# Side-chain recognition between a minibinder and a DUF1934 protein

The target was a DUF1934 domain-containing protein from unclassified Candidatus Epulonipiscium, possibly a single domain of it: MDNIKLHIKEIQSYEDFQNETKYTVNAKMGKKDKTVFIRYEHEGIKVNIKVKNEKIEISQEENGISKNILIFIENKPWQYRLYTEVGNIDIKISTQKIEYSYEPLHLYLKYDVLMNEKKISTNEYHYNLDL

The starting design was an 82-residue minibinder: MLEEKVELIFEEFIKGIKNGKDVDGDVKKLLKKINGELDEEVMKELKKLFKEIKKKKSSPFFLFNDFAPYFNELAKILKKGK

Predicted complex (target, then binder):
Amino acid sequence: MDNIKLHIKEIQSYEDFQNETKYTVNAKMGKKDKTVFIRYEHEGIKVNIKVKNEKIEISQEENGISKNILIFIENKPWQYRLYTEVGNIDIKISTQKIEYSYEPLHLYLKYDVLMNEKKISTNEYHYNLDL
Amino acid sequence: MLEEKVELIFEEFIKGIKNGKDVDGDVKKLLKKINGELDEEVMKELKKLFKEIKKKKSSPFFLFNDFAPYFNELAKILKKGK
Repeated sequence: MDNIKLHIKEIQSYEDFQNETKYTVNAKMGKKDKTVFIRYEHEGIKVNIKVKNEKIEISQEENGISKNILIFIENKPWQYRLYTEVGNIDIKISTQKIEYSYEPLHLYLKYDVLMNEKKISTNEYHYNLDL
Repeated sequence: MLEEKVELIFEEFIKGIKNGKDVDGDVKKLLKKINGELDEEVMKELKKLFKEIKKKKSSPFFLFNDFAPYFNELAKILKKGK
């Protein structure tokens, strides 16, 4: 795996406000067969991104505890259920756009987050090499 | 009762976490959506909870289950206001 610097821009758009965050990380990047792996840490959260066949898998870890995997495929929703003491909430990730290249590394991801079929946000992520 | 409004409560909860600017405003929006009249002690507990939540780091790819325990505590506080 190679050491690289990534410029990351995150945009979260809600009905009545938007958040934008920009930062740079030191990341490790590798390719095995047709799968590309990107791994970095930001503010104590380890992020692992796997890209294969126009599919993005993202896993996150905090304090040695793995979190749920998020799966992004254009026009194929990914769903999970949140269980609470007052009811269950179905969360759907609807991927609008994936743009990806390996050399130079570039990743753009845009998706909607829906709660029980109601859109609550649109999220965008831009990953670019910092030379 | 609260179960009938879980989606509205959760939506305001998530917006409050992500907005990050105004705890008093977040509590007022929540109470308005559930048509709740809560005593001052319950309102103080809600404001305290939202302040604690705003200190928690979000994962870069936010997973709502990171905040499920806080949402359950919110629900307990709202039940006290009845």

All structures and effects described here came from computation, and none was measured experimentally.

The binder lay against the target's strands and adjoining loops. Its helix 1 ran from target V86 and I89, past M115, to Y14 and F17. A binder loop carrying P60, F61 and L63 covered target I45, V47, I58 and L70, while helix 4 met target I91, V113 and the T84–V86 loop. Each mutant was made from the working design, the best found up to that point, and compared with it.

## 1. I14N

With I14N in place, the target was predicted to be engaged far worse than by the starting design. In helix 1, I14 had only grazed target Y14, yet the mutant could not be placed with confidence. That slight contact did not explain the loss; a polar side chain may have disturbed the binder's own packing. Isoleucine stayed.

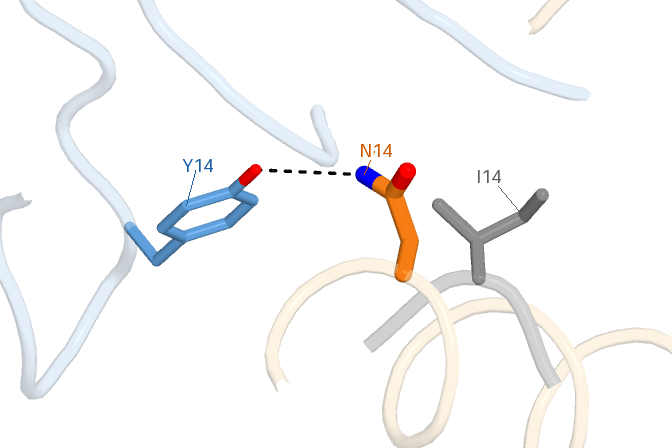
I14N beside target Y14, with the old side chain gray, the new one orange and the target blue. The close-ups each come from a single predicted structure, whose polar contacts are dashed; the description keeps to bonds found in a majority of the models.

## 2. F64L

In the F64L variant, predicted recognition of the target was essentially intact. In helix 4, F64 had rested on target I91, V113 and I120, whereas leucine merely brushed target Y80. The aromatic ring therefore seemed dispensable despite its contacts. Offering no gain, the substitution was dropped.

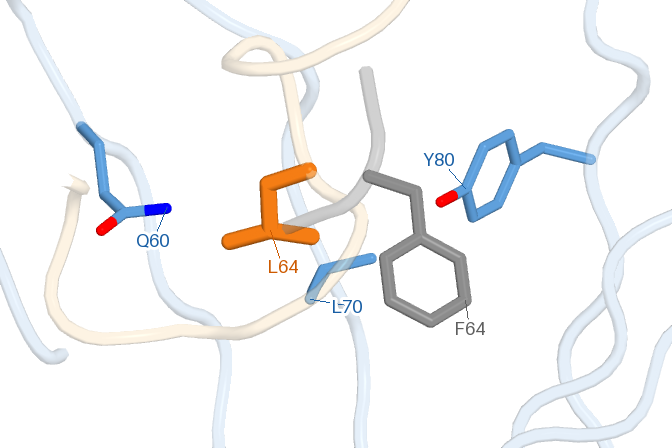
F64L near target Q60, L70 and Y80, with the old binder superposed on the new pose.

## 3. K57L

K57L rendered the modelled binder less sticky toward the target. The loop lysine had lain against target E43; leucine left it and scarcely reached target Q12 and Y14. Contacts shifted elsewhere too, with binder P60 losing target I45 and binder I14 gaining target Y14 and I120. A positive side chain may have suited the acidic neighbour better, and K57 was retained.

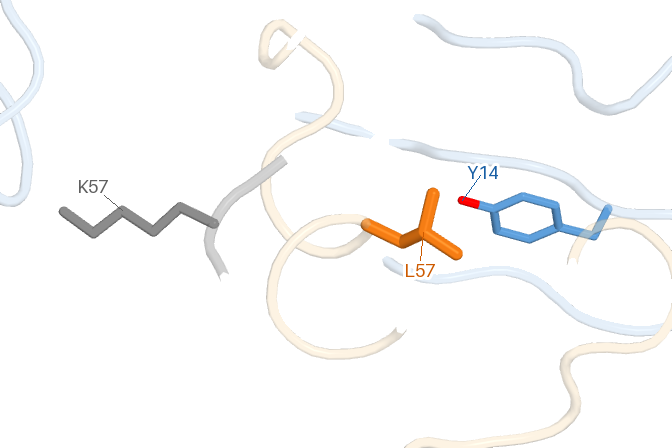
K57L near target Y14, with the old binder superposed on the new pose.

## 4. V6K

With V6K in place, computed engagement of the target improved. Valine in helix 1 had contacted target V86 and I89, and lysine kept both while adding G87 and N88. No salt bridge appeared, so the benefit probably came from lysine's long methylene chain lying along the target loop. This mutant became the working design.

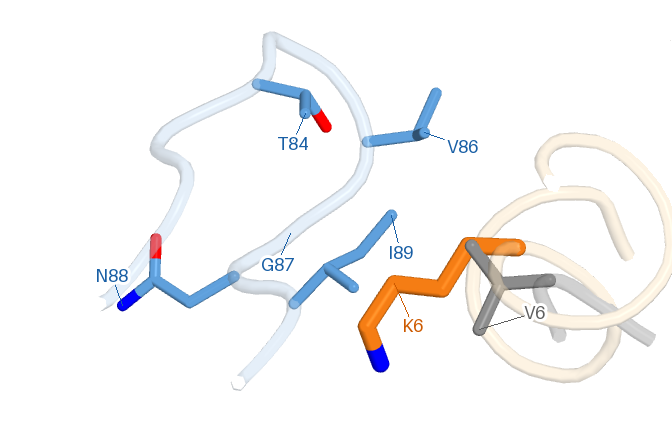
V6K with target T84, V86, G87, N88 and I89.

## 5. F10E

In the F10E variant, predicted recognition was far poorer. In helix 1, F10 had occupied a hydrophobic patch formed by target L82, I89 and M115; with glutamate, no reliable binding arrangement emerged. Burying a carboxylate there would strip it of water without supplying a partner, a likely cause of the loss. F10 was kept.

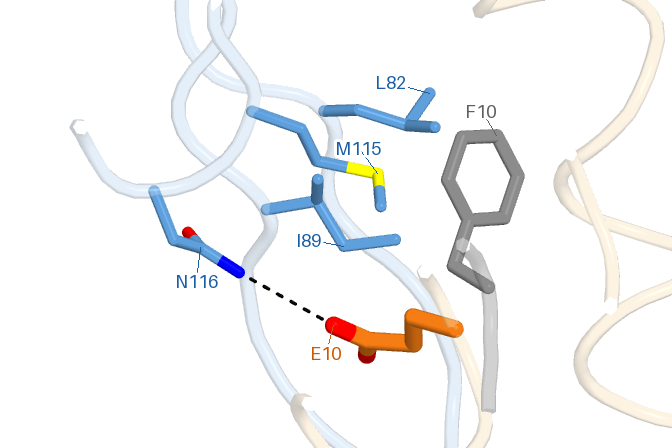
F10E with target L82, I89, M115 and N116.

## 6. E7A

E7A weakened the binder's predicted hold on the target. The helix 1 glutamate had leaned on target M115 and N116 and hydrogen-bonded to the latter. Alanine hardly reached either, suggesting that length, hydrogen bonding or both mattered here. The substitution was discarded.

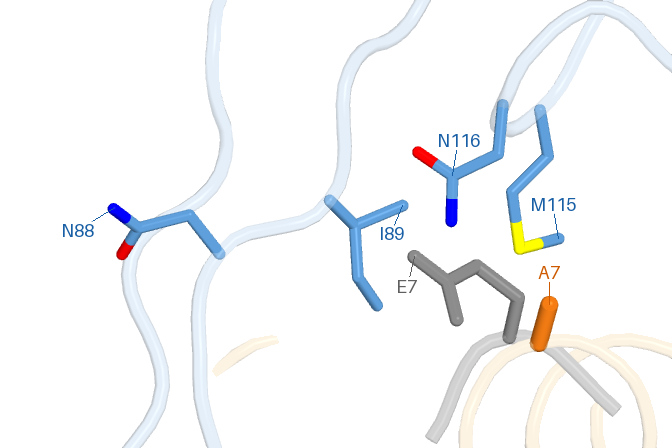
E7A with target N88, I89, M115 and N116.

## 7. F61P

With F61P in place, the target was predicted to be engaged about as well as by the working design. The loop phenylalanine had contacted target V47, I58, Q60, Y125 and Y127, with a backbone hydrogen bond to Q60. Proline met only target Q12 and Y125, and binder P60 lost its backbone bond to target Y125. The contacts did not explain this tolerance. F61 remained.

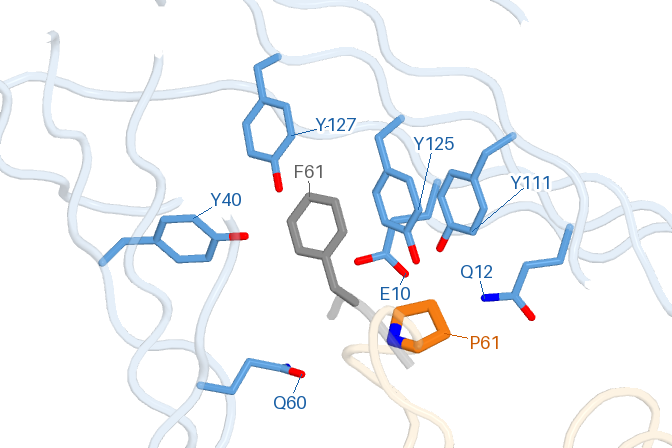
F61P among target residues including Q12, Q60, Y125 and Y127.

## 8. K6Q

In the K6Q variant, computed recognition was poorer. Glutamine only skimmed the target stretch from V86 to I89, along which lysine had lain closely. Nearby, binder F10 traded target L82 for V86, and binder F71 did the reverse. The shorter chain with its polar amide apparently could not reproduce lysine's packing, and K6 stayed.

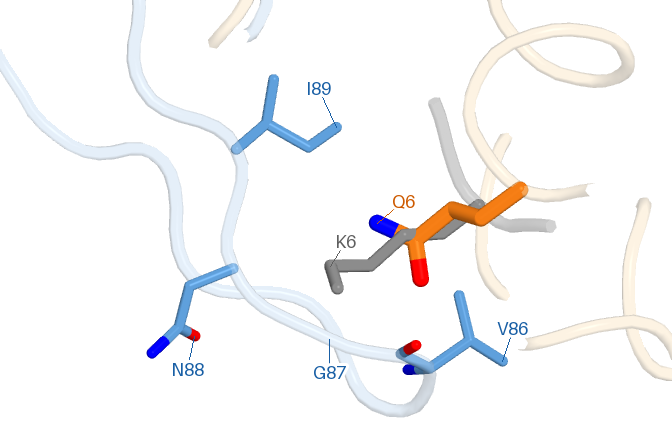
K6Q with target V86, G87, N88 and I89.

## 9. K6T

K6T made the binder less adherent to the target in the model. Threonine hydrogen-bonded to the backbone of target V86 but, like the original valine, covered only V86 and I89. The new bond seemingly did not compensate for lysine's reach to target G87 and N88, so lysine was again kept.

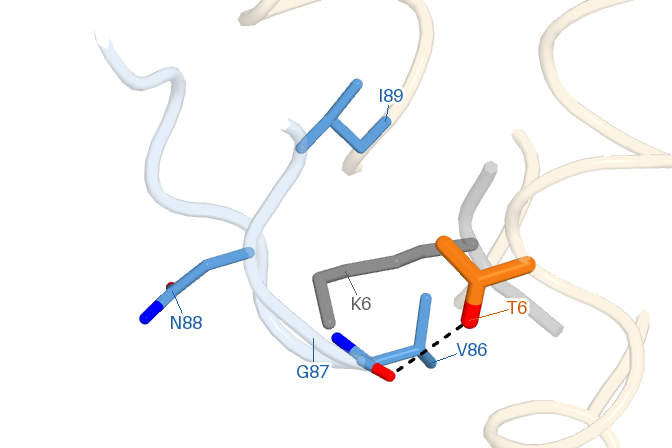
K6T with target V86, G87, N88 and I89.

## 10. E11A

With E11A in place, predicted engagement was about the same. In helix 1, E11 had formed a salt bridge with target K118 and touched I120, whereas alanine just grazed target M115. Surface salt bridges often repay little more than the cost of desolvating their charges, which may have applied here. The working design was unchanged.

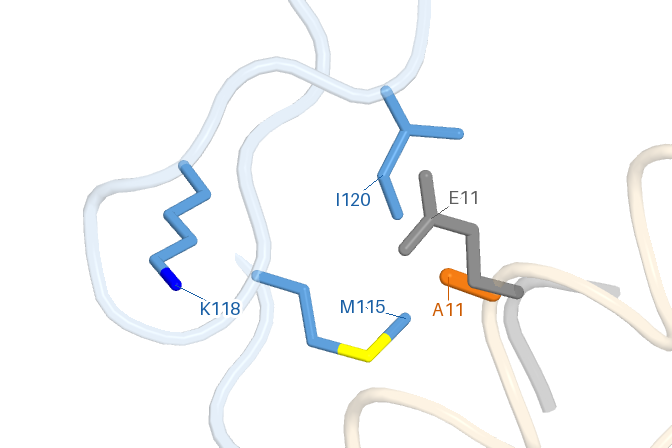
E11A with target M115, K118 and I120.

## 11. A68V

In the A68V variant, predicted recognition was better. Alanine in helix 4 had barely reached target Y83, while valine settled against target L82 and T84. Its two additional methyl groups plausibly filled a small gap at the edge of the hydrophobic patch. A68V joined V6K in the working design.

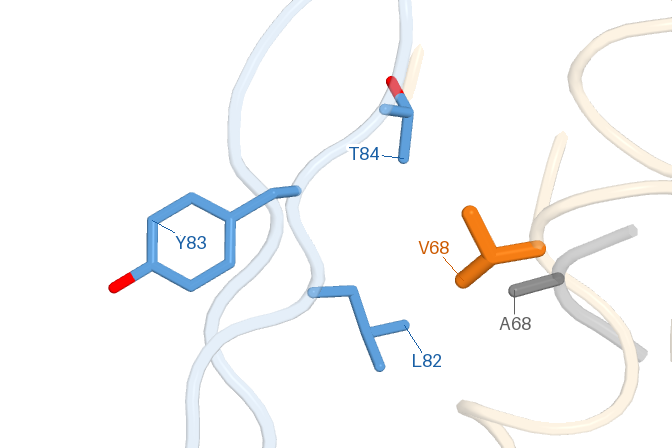
A68V with target L82, Y83 and T84.

## 12. P60R

P60R left the modelled binder about as sticky as before. The loop proline had contacted target I45 and V47 and made a backbone hydrogen bond to Y125. Arginine kept target I45 and formed a salt bridge with E62, while binder D66 lost its bridge to target K67. Gains and losses may have cancelled, and proline was retained.

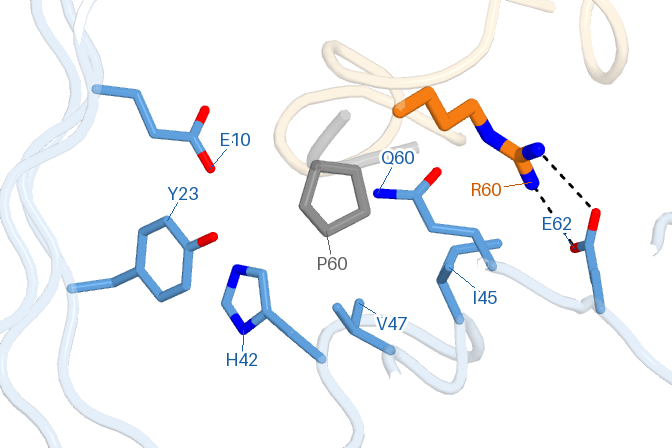
P60R among target residues including I45, V47 and E62.

## 13. N65Q

With N65Q in place, the target was engaged about equally well in the calculation. In helix 4, N65 had touched target L82 and hydrogen-bonded to target N68. The longer glutamine preserved only the packing, suggesting that this hydrogen bond contributed little. The substitution was not carried forward.

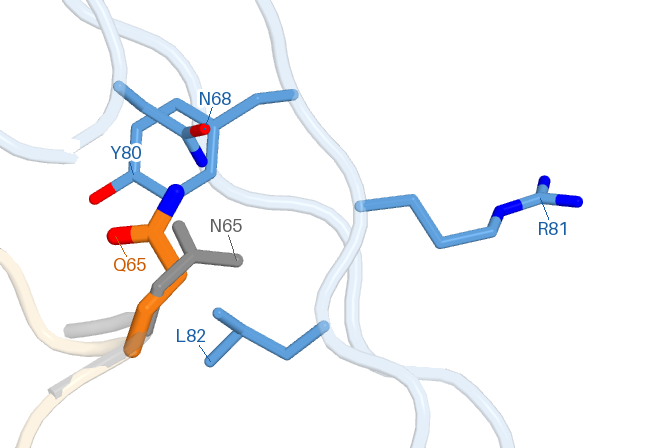
N65Q with target N68, Y80, R81 and L82.

## 14. S59N

In the S59N variant, predicted recognition was largely unchanged. The loop serine had made glancing contact with target I45, Q60 and K67, and asparagine brushed the first two. Although neighbouring backbone hydrogen bonds changed partners, either small polar residue seemed acceptable. S59 stayed.

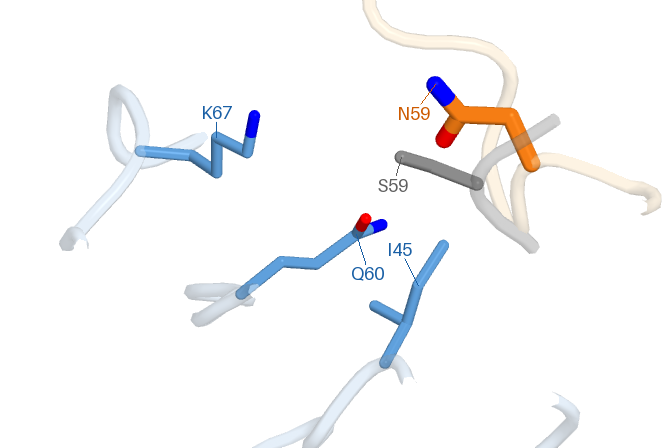
S59N with target I45, Q60 and K67.

## 15. F71L

F71L loosened the binder's predicted grip on the target. The helix 4 ring had spanned target T84 and V86, but leucine reached only T84. Binder L2 also lost contact with target V86, so poorer coverage of that hydrophobic loop residue was a plausible cause. Phenylalanine was kept.

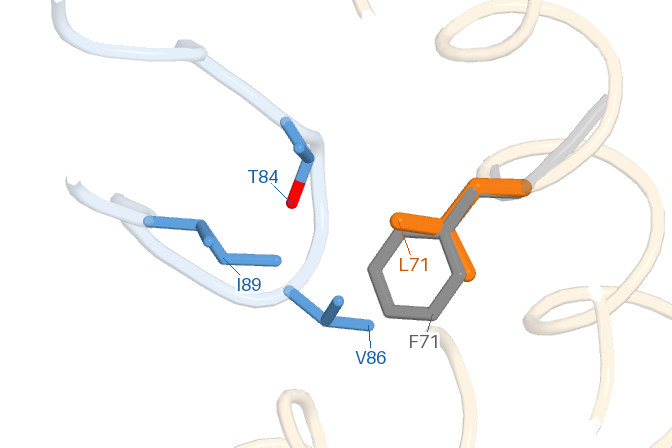
F71L with target T84, V86 and I89.

## 16. V68F

With V68F in place, computed engagement was far worse than for the working design. Phenylalanine kept valine's contacts with target L82 and T84 and added Y83. In helix 1, however, binder L2 and K6 lost target V86 and I89 respectively, and binder E11 approached the like charge of target E15. The ring was probably too bulky for a space that valine fitted, shifting the surrounding interface. V68 remained.

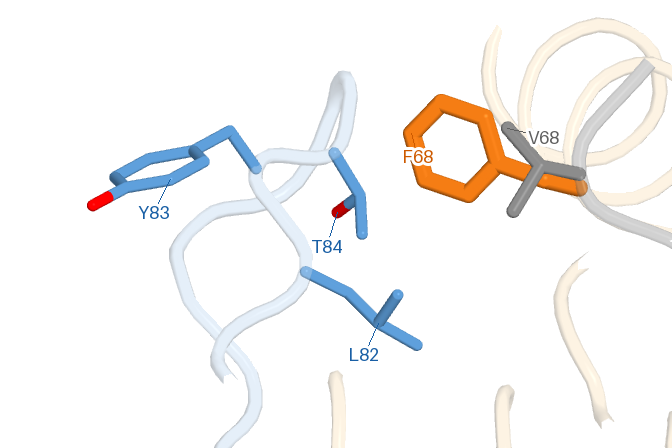
V68F with target L82, Y83 and T84.

## 17. L63Q

In the L63Q variant, predicted recognition improved. The loop leucine had lain against target K67, N68 and L70. Glutamine still rested on target K67 and hydrogen-bonded to the backbone of N68, so an amide appeared to suit this polar loop better. A new salt bridge between binder K15 and target D16 may also have helped, although binder N65 lost its bond to target N68. The substitution was adopted.

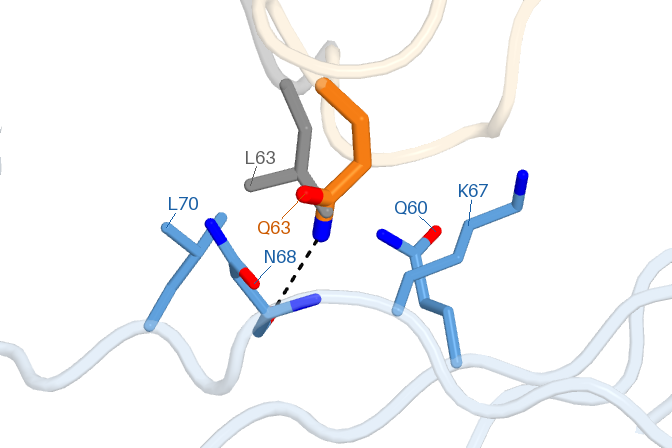
L63Q with target Q60, K67, N68 and L70.

## The resulting design and the target's preferences

The best design carried V6K + L63Q + A68V. It had a confidently modelled interface and was predicted to engage the target far better than the starting design.

Its sequence was: MLEEKKELIFEEFIKGIKNGKDVDGDVKKLLKKINGELDEEVMKELKKLFKEIKKKKSSPFFQFNDFVPYFNELAKILKKGK

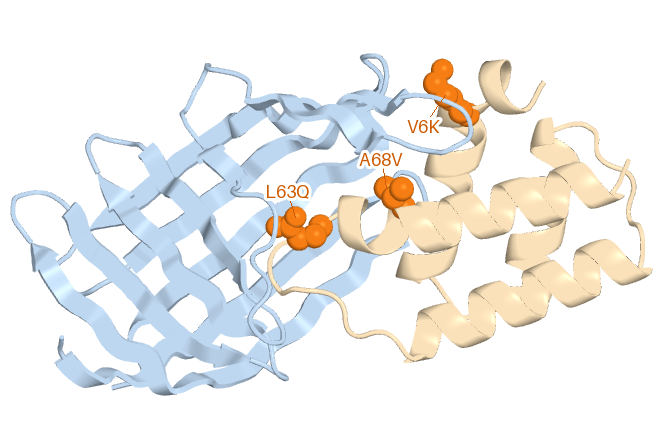
The whole final complex, with the target pale blue, the binder pale orange and the V6K, L63Q and A68V side chains as orange spheres.

The predictions favoured close coverage of the target surface from L82 to I89, together with M115. On the binder, this meant hydrophobic F10, a large ring at position 71, a long side chain such as lysine at 6, and a modest branched one such as valine at 68. Polar partners were preferred elsewhere: binder E7 for target N116, binder K57 beside target E43, and binder Q63 for the backbone of target N68. Binder I14 also mattered despite little direct contact.

Binder positions 11, 59, 60, 61, 64 and 65 each tolerated the single substitution tried, even where salt bridges or extensive packing were lost. The predictions disfavoured an acid at 10, asparagine at 14, a bulky ring at 68, leucine at 57, and shorter side chains at 6, 7 and 71.